# Reading an Interface Residue by Residue: A Minibinder on an MGS-like Domain

The target is an MGS-like domain-containing protein from Bacteria. Domains of this family occur in enzymes such as methylglyoxal synthase.

Target sequence: MIRRAVISVSDKTGIVDFAKELAAMGVEILSTGGTAKSMREGGVAVVEVSDYTGFPEMMDGRVKTLHPRIHGGLLCRRSNPKDMEDCAKQGIGMIDMLVVNLYPFEATIAKPNVSFDEAIENIDIGGPAMLRAASKNFQDVVVVTDPADYAVVLAEMKASGGSVSRATKLRLAQKVFAHTGRYDTMIAGYLAKIVEQNA

The site combines several kinds of surface. Loops supply the target's Met1, Ile2 and Arg3 at one edge, Gly26 beside them, and Gly91, Ile92 and Gly93 farther along. Helices add Met25, Met84, Glu85, Ala88 and Ser160, while strands present Arg4 and Glu28. A binder therefore meets greasy methionines, exposed backbone and charges of both signs.

The binder is an 86-residue minibinder.

Starting design: GEEERVEWNRFLRAAWLLARRFGYDADDYRDEDGRKYLIVFLRYGSRRFRPSKDESPNYFIIEVTDMTYDEIWREVRRRLERRARQ

Computed backbone of the complex, before any changes:
Amino acid sequence: MIRRAVISVSDKTGIVDFAKELAAMGVEILSTGGTAKSMREGGVAVVEVSDYTGFPEMMDGRVKTLHPRIHGGLLCRRSNPKDMEDCAKQGIGMIDMLVVNLYPFEATIAKPNVSFDEAIENIDIGGPAMLRAASKNFQDVVVVTDPADYAVVLAEMKASGGSVSRATKLRLAQKVFAHTGRYDTMIAGYLAKIVEQNA
Amino acid sequence: GEEERVEWNRFLRAAWLLARRFGYDADDYRDEDGRKYLIVFLRYGSRRFRPSKDESPNYFIIEVTDMTYDEIWREVRRRLERRARQ
Repeated sequence: MIRRAVISVSDKTGIVDFAKELAAMGVEILSTGGTAKSMREGGVAVVEVSDYTGFPEMMDGRVKTLHPRIHGGLLCRRSNPKDMEDCAKQGIGMIDMLVVNLYPFEATIAKPNVSFDEAIENIDIGGPAMLRAASKNFQDVVVVTDPADYAVVLAEMKASGGSVSRATKLRLAQKVFAHTGRYDTMIAGYLAKIVEQNA
Repeated sequence: GEEERVEWNRFLRAAWLLARRFGYDADDYRDEDGRKYLIVFLRYGSRRFRPSKDESPNYFIIEVTDMTYDEIWREVRRRLERRARQ
């Protein structure tokens, strides 16, 4: 049953309406930055990630979601009593849904006059890390990268009192690894050009 | 069945919301024998949260396999109210 979601999206298509539906079902929403601002402007109650973890955002946002309270909640196996008790001892709550899509790296490097330092600083670390954690744990976590999937997720939740089928969770996890794989491939391609230029 | 899954999810959400009024989270799990458990624990941000080596005031576990929803509800409420007085 989905009780808590982390939402941080580059493509905000449909996110405010999706968040409203989740909130109406009693889902606690964690977010930060522009995503949190957009949802709050739409009247959705949002908990700041830094308030949830108890740690401030550090290093110009490089360290925001890279915290055991986030990753423990994403990685905890709900069918494993040891994992559940370990989380409880540390006050780590379950994160049952992750909604994240990444700004395309190719769009970053396509900007006129983007420097190498700017390109590097625009590499997202926390987003891919959360996506991979949630997808590894797809049996217990719903992970959504594509706004086109919001409707099927909501429909399944409404029919079940807050759950999503294993088949849907697995399908969404596959899309996540495709998404992060493409992201890393584009970064690697960019760096390869820089390496060649330094020859 | 599927109807029992829906009723359980509705109950679990209600229990989770109750726990949150006291500064707790709540979740469920099963062991290898199919026994059902409810685990209720203080959130890290709670004023009463203290890092612990063992079972502690921070959390409690109830085996609920053969309990009715009313029995589970009364037990969860009783434990939360007792801990709030500490």

Its first helix lays Leu12, Arg13, Trp16 and Arg20 along the target's Met1, Met25, Arg3 and Glu28. Its strands place Tyr29, Ile39, Phe41 and Tyr59 around the target's Met84 and Ala88. Every structure and every outcome described here is computed; nothing has been measured in a laboratory.

Each trial alters the current lead, which at first is the starting design.

## Trial 1: Leu12Gln/Arg20Met/Tyr59Trp

Three substitutions arrive together. In the binder's first helix, Leu12 rests against the target's Met1 and Arg20 forms a salt bridge with the target's Glu28. On the third strand, Tyr59 covers the target's Ala88 and Lys89.

The triple variant is a far poorer predicted binder, and the starting design remains the current lead. The model does not settle on a reliable placement, so no new contacts can be read. One likely factor is that methionine, being uncharged, cannot pair with Glu28, but the trial does not separate the three changes.

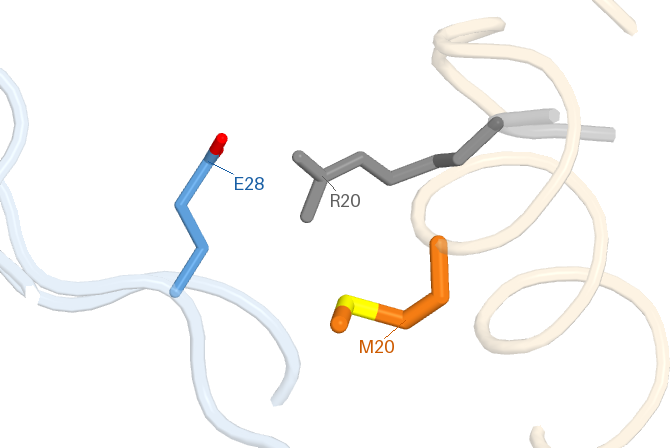
Arg20Met laid onto the earlier design's pose, near the target's Glu28, with the old side chain gray, the new one orange and the target blue. Here and below, any dashes link polar atoms that lie close in one sampled model; the description keeps to bonds found in a majority of the models.

## Trial 2: Arg13Met/Tyr29Trp/Leu42Tyr

Arg13, in the first helix, lies against the target's Met1 and Met25, and its side chain hydrogen-bonds to the backbone of Ile2, Met25 and Gly26. Tyr29, on the first strand, contacts the target's Pro81 and Met84. Leu42, on the second strand, only grazes Gly91.

This combination comes out behind in the prediction, and the lead is unchanged. Met13 still touches Met1 and Gly26 but makes none of the hydrogen bonds; Trp29 keeps Pro81 and loses Met84; Tyr42 adds only a slight touch on Ala88. The lost polar contacts at position 13 probably contribute, since methionine's side chain cannot replace them.

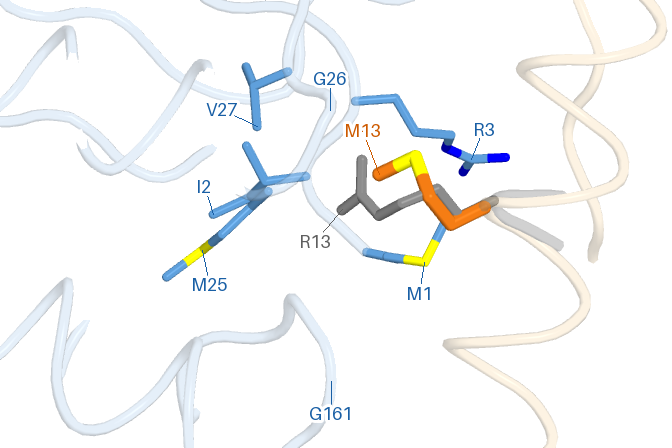
Arg13Met beside the target's Met1, Ile2, Met25 and Gly26.

## Trial 3: Leu12Tyr/Phe49Thr/Tyr59His

Leu12 again starts against the target's Met1, and Tyr59 against Ala88 and Lys89. Phe49, in a binder loop, contacts the target's Gln90 and Gly91.

Predicted affinity decreases sharply, and the current lead stands. The complex is not modelled with confidence, which leaves the new contacts unknown. Threonine offers much less nonpolar surface than phenylalanine, a plausible part of the loss, though any of the three changes could be responsible.

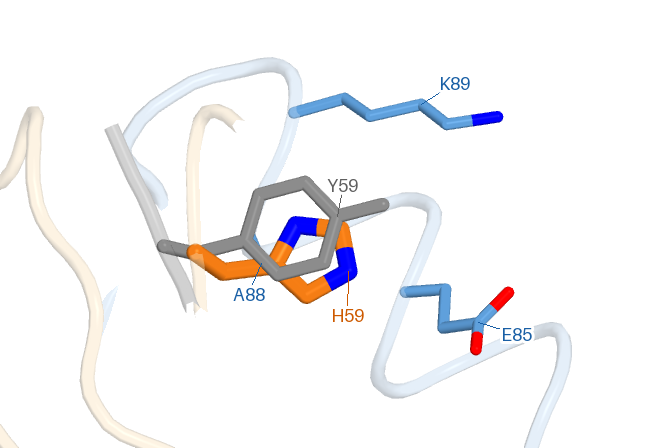
Tyr59His near the target's Glu85, Ala88 and Lys89.

## Trial 4: Asp27Ala

A single substitution falls on the binder's first strand. Asp27 forms a salt bridge with the target's Arg3 and also lies against Met84 and Met94.

The change is predicted to be beneficial, and Asp27Ala becomes the current lead. Ala27 merely brushes the same three target residues, so the visible contacts shrink and do not explain the gain. A tentative reading is that a charged group sits uneasily beside two methionines, a cost that alanine avoids.

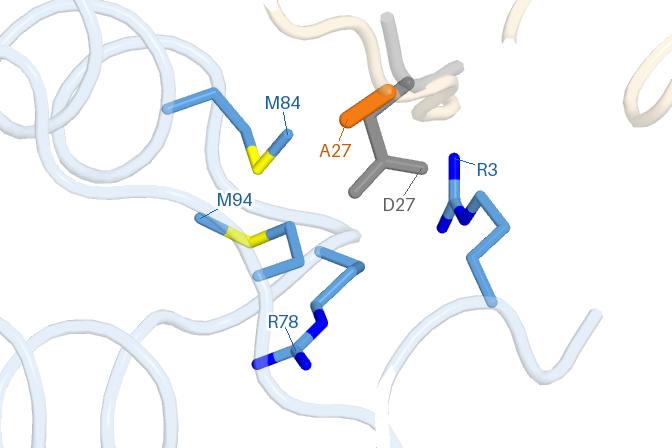
Asp27Ala near the target's Arg3, Met84 and Met94.

## Trial 5: Arg13Lys/Arg43Tyr/Tyr44Val

In the current lead, Arg13 contacts the target's Met1, Met25 and Gly26 and keeps its hydrogen bonds to the backbone of Ile2, Met25 and Gly26. Arg43, in a loop, pairs with Glu28, although it also lies near the like-charged Arg4. Neighboring Tyr44 contacts Thr53, Gly54 and Arg69, and its backbone hydrogen-bonds to that of Gly91.

The modelled interface deteriorates greatly, and the lead does not move. Lys13 retains only Met25, including a hydrogen bond to its backbone. Tyr43 just touches Gly91, and Val44 shifts to Tyr52 and Gly93. Elsewhere, the binder's Asn58 gains a hydrogen bond to the backbone of Ala88, while Phe41 loses Gly91 and Gly93. Loss of the charge pair with Glu28 may matter, but the shares of the three changes remain unknown.

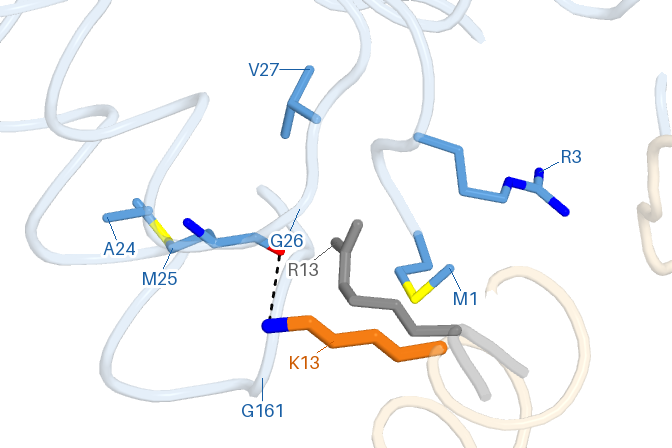
Arg13Lys beside the target's Met1, Met25 and Gly26.

## Trial 6: Asp25Ile/Ala27Thr/Tyr44Phe

Asp25, on the first strand, forms a salt bridge with the target's Arg4. Ala27 lightly touches Arg3, Met84 and Met94, and Tyr44 has the loop contacts described in the previous trial.

This variant is a far poorer predicted binder, so the Asp27Ala design is retained. No dependable pose emerges from which to read replacement contacts. Isoleucine cannot offer Arg4 a negative charge, which is a reasonable suspect, but not an isolated one.

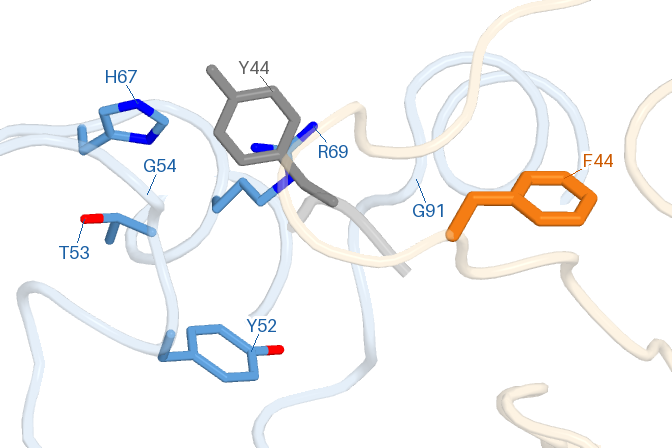
Tyr44Phe laid onto the earlier design's pose, near the target's Thr53, Gly54, Arg69 and Gly91.

## Trial 7: Glu3Asp

Glu3 lies near the start of the first helix and has no steady contact with the target. Aspartate keeps its negative charge on a shorter side chain.

The substitution is predicted to be neutral, and the lead is kept. Asp3 has no steady target contact either, which fits a position outside the working interface.

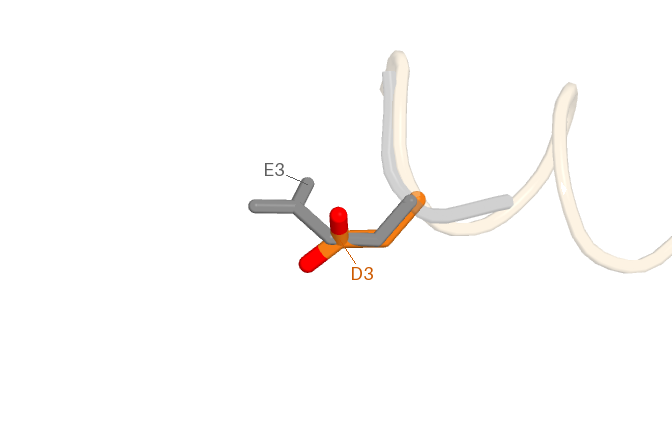
Glu3Asp, with no target residue close enough to be drawn.

## Trial 8: Arg13Thr/Trp16Arg/Tyr29Gln

Arg13 begins with its methionine contacts and backbone hydrogen bonds. One helical turn on, Trp16 covers the target's Arg3 and Glu28, while Tyr29 touches Pro81 and Met84.

The triple variant falls far behind in the prediction, leaving the lead in place. Its binding pose is too uncertain to interpret. Two aromatic side chains disappear at once, which probably strips away contact surface, yet the change at position 13 could weigh as much.

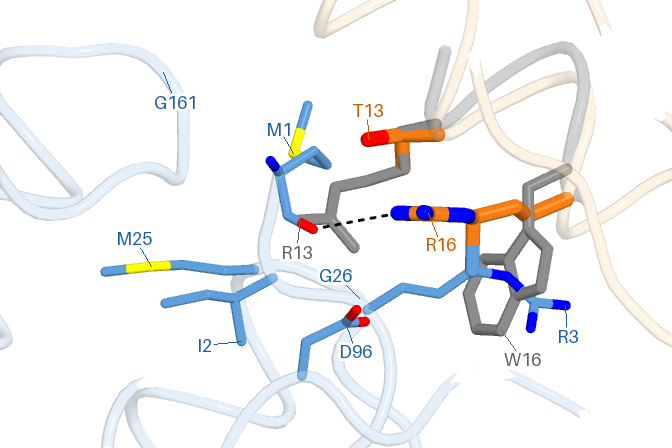
Arg13Thr and Trp16Arg near the target's Met1, Ile2, Arg3, Met25 and Gly26.

## Trial 9: Arg13Gly

Here Arg13 changes alone. The starting contacts are the familiar ones: Met1, Met25 and Gly26, with side-chain hydrogen bonds to the backbone of Ile2, Met25 and Gly26.

Predicted affinity decreases markedly, and the current lead persists. Gly13 only skims the target's Met1 and Arg3. With no side chain, glycine cannot supply arginine's hydrogen bonds, and this time no other substitution shares the blame.

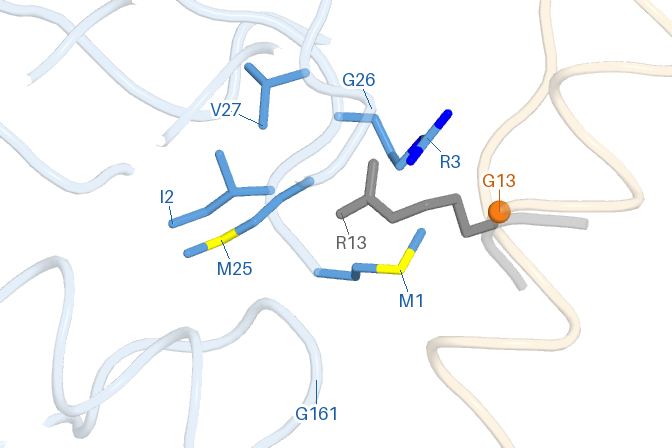
Arg13Gly beside the target's Met1, Ile2, Met25 and Gly26.

## Trial 10: Arg13Leu/Trp16Tyr/Arg30His

Arg13 and Trp16 hold their usual places against the target's Met1–Arg3 edge, Met25, Gly26 and Glu28. Arg30, on the first strand, makes only slight contact with Arg78 and Ser79.

The combination is predicted to be strongly deleterious and is not carried forward. The new contacts cannot be assigned with confidence. Leucine is nonpolar and cannot replace Arg13's hydrogen bonds, a likely contributor; the effects of Tyr16 and His30 stay hidden.

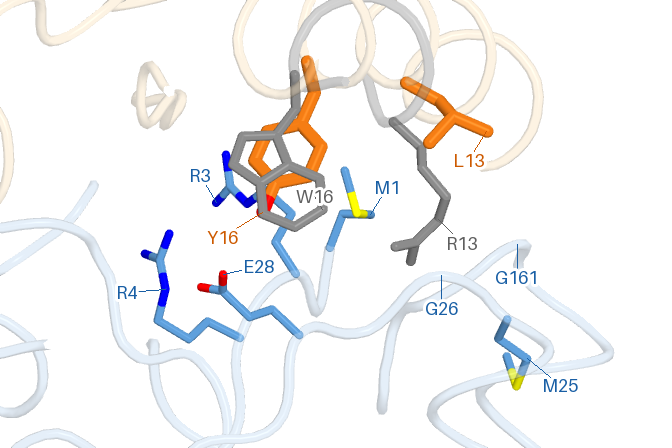
Arg13Leu and Trp16Tyr laid onto the earlier design's pose, near the target's Met1, Arg3, Met25 and Glu28.

## Trial 11: Arg20Lys

Arg20, farther along the first helix, forms a salt bridge with the target's Glu28. Lysine is also positively charged.

The prediction hardly distinguishes the two, and the current lead stays. Lys20 preserves the salt bridge with Glu28, suggesting that a positive charge is what counts here.

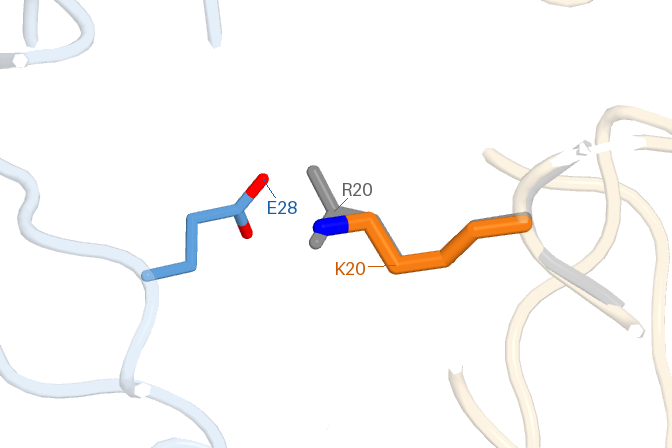
Arg20Lys opposite the target's Glu28.

## Trial 12: Asp31Tyr

Asp31, on the first strand, makes only a faint contact with the target's Pro81. The substitution replaces a small acidic side chain with a large aromatic one.

Despite that modest starting contact, Tyr31 makes a far poorer predicted binder, and the lead is untouched. The variant has no trustworthy pose, and the original contact does not explain so large a loss. The added bulk may be hard to accommodate, but that remains a guess.

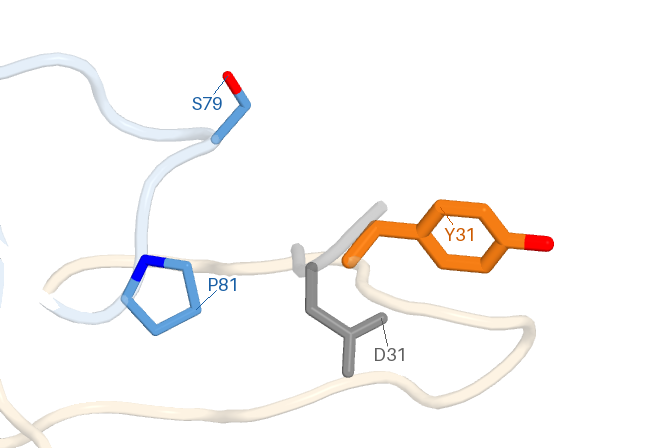
Asp31Tyr laid onto the earlier design's pose, near the target's Ser79 and Pro81.

## Trial 13: Arg5Glu/Asp31Glu/Ile39Arg

Arg5, in the first helix, lightly touches the target's Ser160, and Asp31 lightly touches Pro81. Ile39, on the second strand, lies against Met84, Glu85 and Ala88.

The modelled interface deteriorates severely, and this variant is set aside. Its contacts cannot be resolved reliably. Placing a charged arginine against Met84 and Ala88 is a plausible weakness, although the trial does not isolate it.

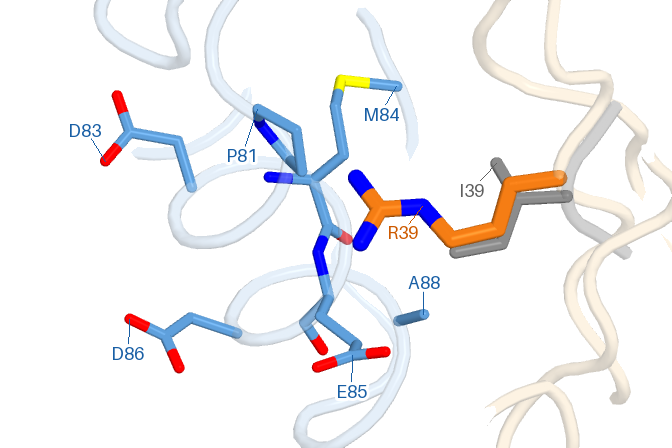
Ile39Arg laid onto the earlier design's pose, near the target's Met84, Glu85 and Ala88.

## Trial 14: Glu2Ala/Arg5Glu/Tyr44Leu

Glu2 has no steady target contact, and Arg5 just reaches Ser160. Tyr44 contacts Thr53, Gly54 and Arg69, with its backbone hydrogen-bonded to that of Gly91.

The triple variant comes out ahead in the prediction and becomes the current lead, carrying these changes alongside Asp27Ala. Ala2 still contacts nothing steadily, Glu5 lightly touches Ser160 and Ser163, and Leu44 keeps only Arg69. The contacts do not account for the improvement, and it cannot be assigned to any one of the three.

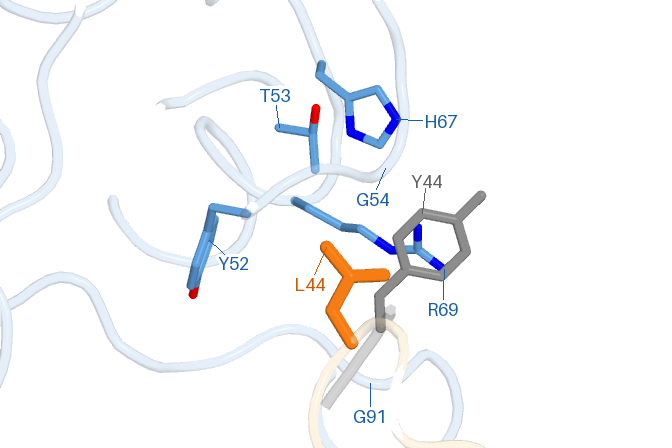
Tyr44Leu near the target's Thr53, Gly54, Arg69 and Gly91.

## Trial 15: Arg13Phe

Position 13 changes alone once more, now in the new lead. Arg13 still contacts Met1, Met25 and Gly26 and hydrogen-bonds to the backbone of Ile2, Met25 and Gly26.

Phenylalanine is predicted to be highly deleterious, and the lead holds. The model gives no firm position for Phe13. Its ring could in principle suit the methionines, but its side chain cannot form arginine's hydrogen bonds, which is the likely problem.

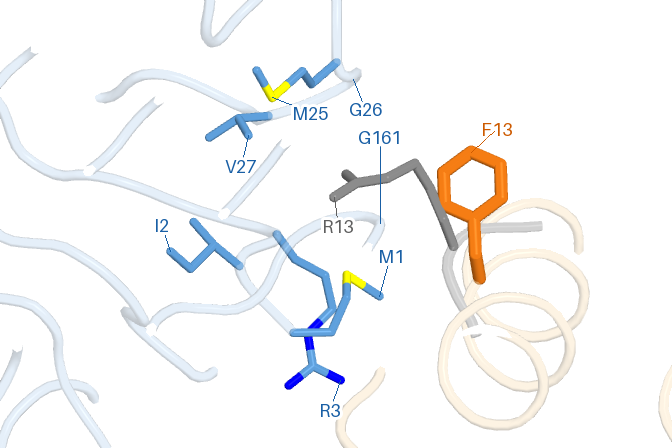
Arg13Phe laid onto the earlier design's pose, near the target's Met1, Ile2, Met25 and Gly26.

## Trial 16: Ala26Arg/Tyr29Phe/Ile39Leu

Ala26, on the first strand, barely meets the target's Arg3. Tyr29 contacts Pro81 and Met84, and Ile39 contacts Met84, Glu85 and Ala88.

Together the substitutions make a far poorer predicted binder, and the lead from Trial 14 remains. No confident set of new contacts is available. Arg26 would bring positive charge toward Arg3, a possible source of repulsion, but the other two changes cannot be excluded.

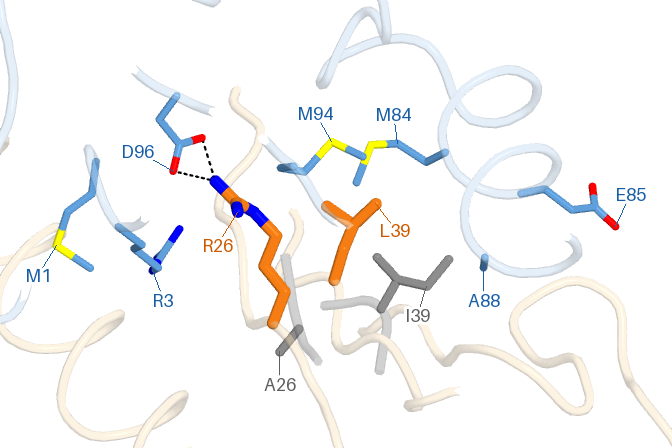
Ala26Arg and Ile39Leu near the target's Arg3, Met84, Glu85 and Ala88.

## The Final Design

The best design overall is the lead from Trial 14, which combines Glu2Ala, Arg5Glu, Asp27Ala and Tyr44Leu. It is predicted to bind far better than the starting design. In its model, the binder's Asp28 forms a salt bridge with the target's Arg3, the residue that Asp27 originally paired with.

Final design: GAEEEVEWNRFLRAAWLLARRFGYDAADYRDEDGRKYLIVFLRLGSRRFRPSKDESPNYFIIEVTDMTYDEIWREVRRRLERRARQ

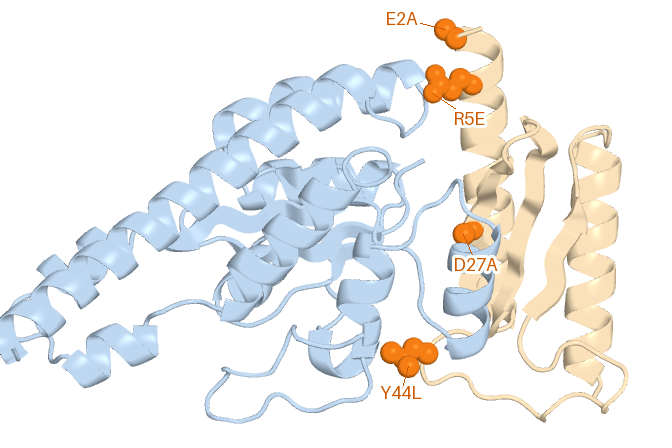
The whole final complex, with the target pale blue, the binder pale orange and the side chains that differ from the start shown as orange spheres.

## What This Target Wants from a Binder

The clearest requirement is arginine at binder position 13. Glycine and phenylalanine each fail there alone, and methionine, lysine, threonine and leucine appear only in losing combinations. The predictions favor a side chain that both lies against Met1 and Met25 and hydrogen-bonds to the nearby backbone; size or greasiness alone is not enough.

At position 20, facing Glu28, they favor a positive charge, with arginine and lysine about equal. Asp25 opposite Arg4 follows the same logic of matched charges, though its replacement was never tested alone. A matching charge is no guarantee, however: alanine is preferred to aspartate at position 27, despite the lost salt bridge with Arg3.

Around Met84 and Ala88, the lead keeps Tyr29, Ile39 and Tyr59, while Trp16 covers Arg3 and Glu28. Keeping these aromatic and nonpolar side chains is the cautious choice, because every trial that alters them loses, but always in combination with other changes. Leucine at position 44 belongs to a winning set, without proof that it is the cause.

Finally, a faint contact does not make a position free. Asp31 tolerates tyrosine poorly, whereas Glu3, away from the target, accepts aspartate without a clear effect. The predictions favor protecting Arg13, keeping a positive charge at position 20, and avoiding bulk at position 31.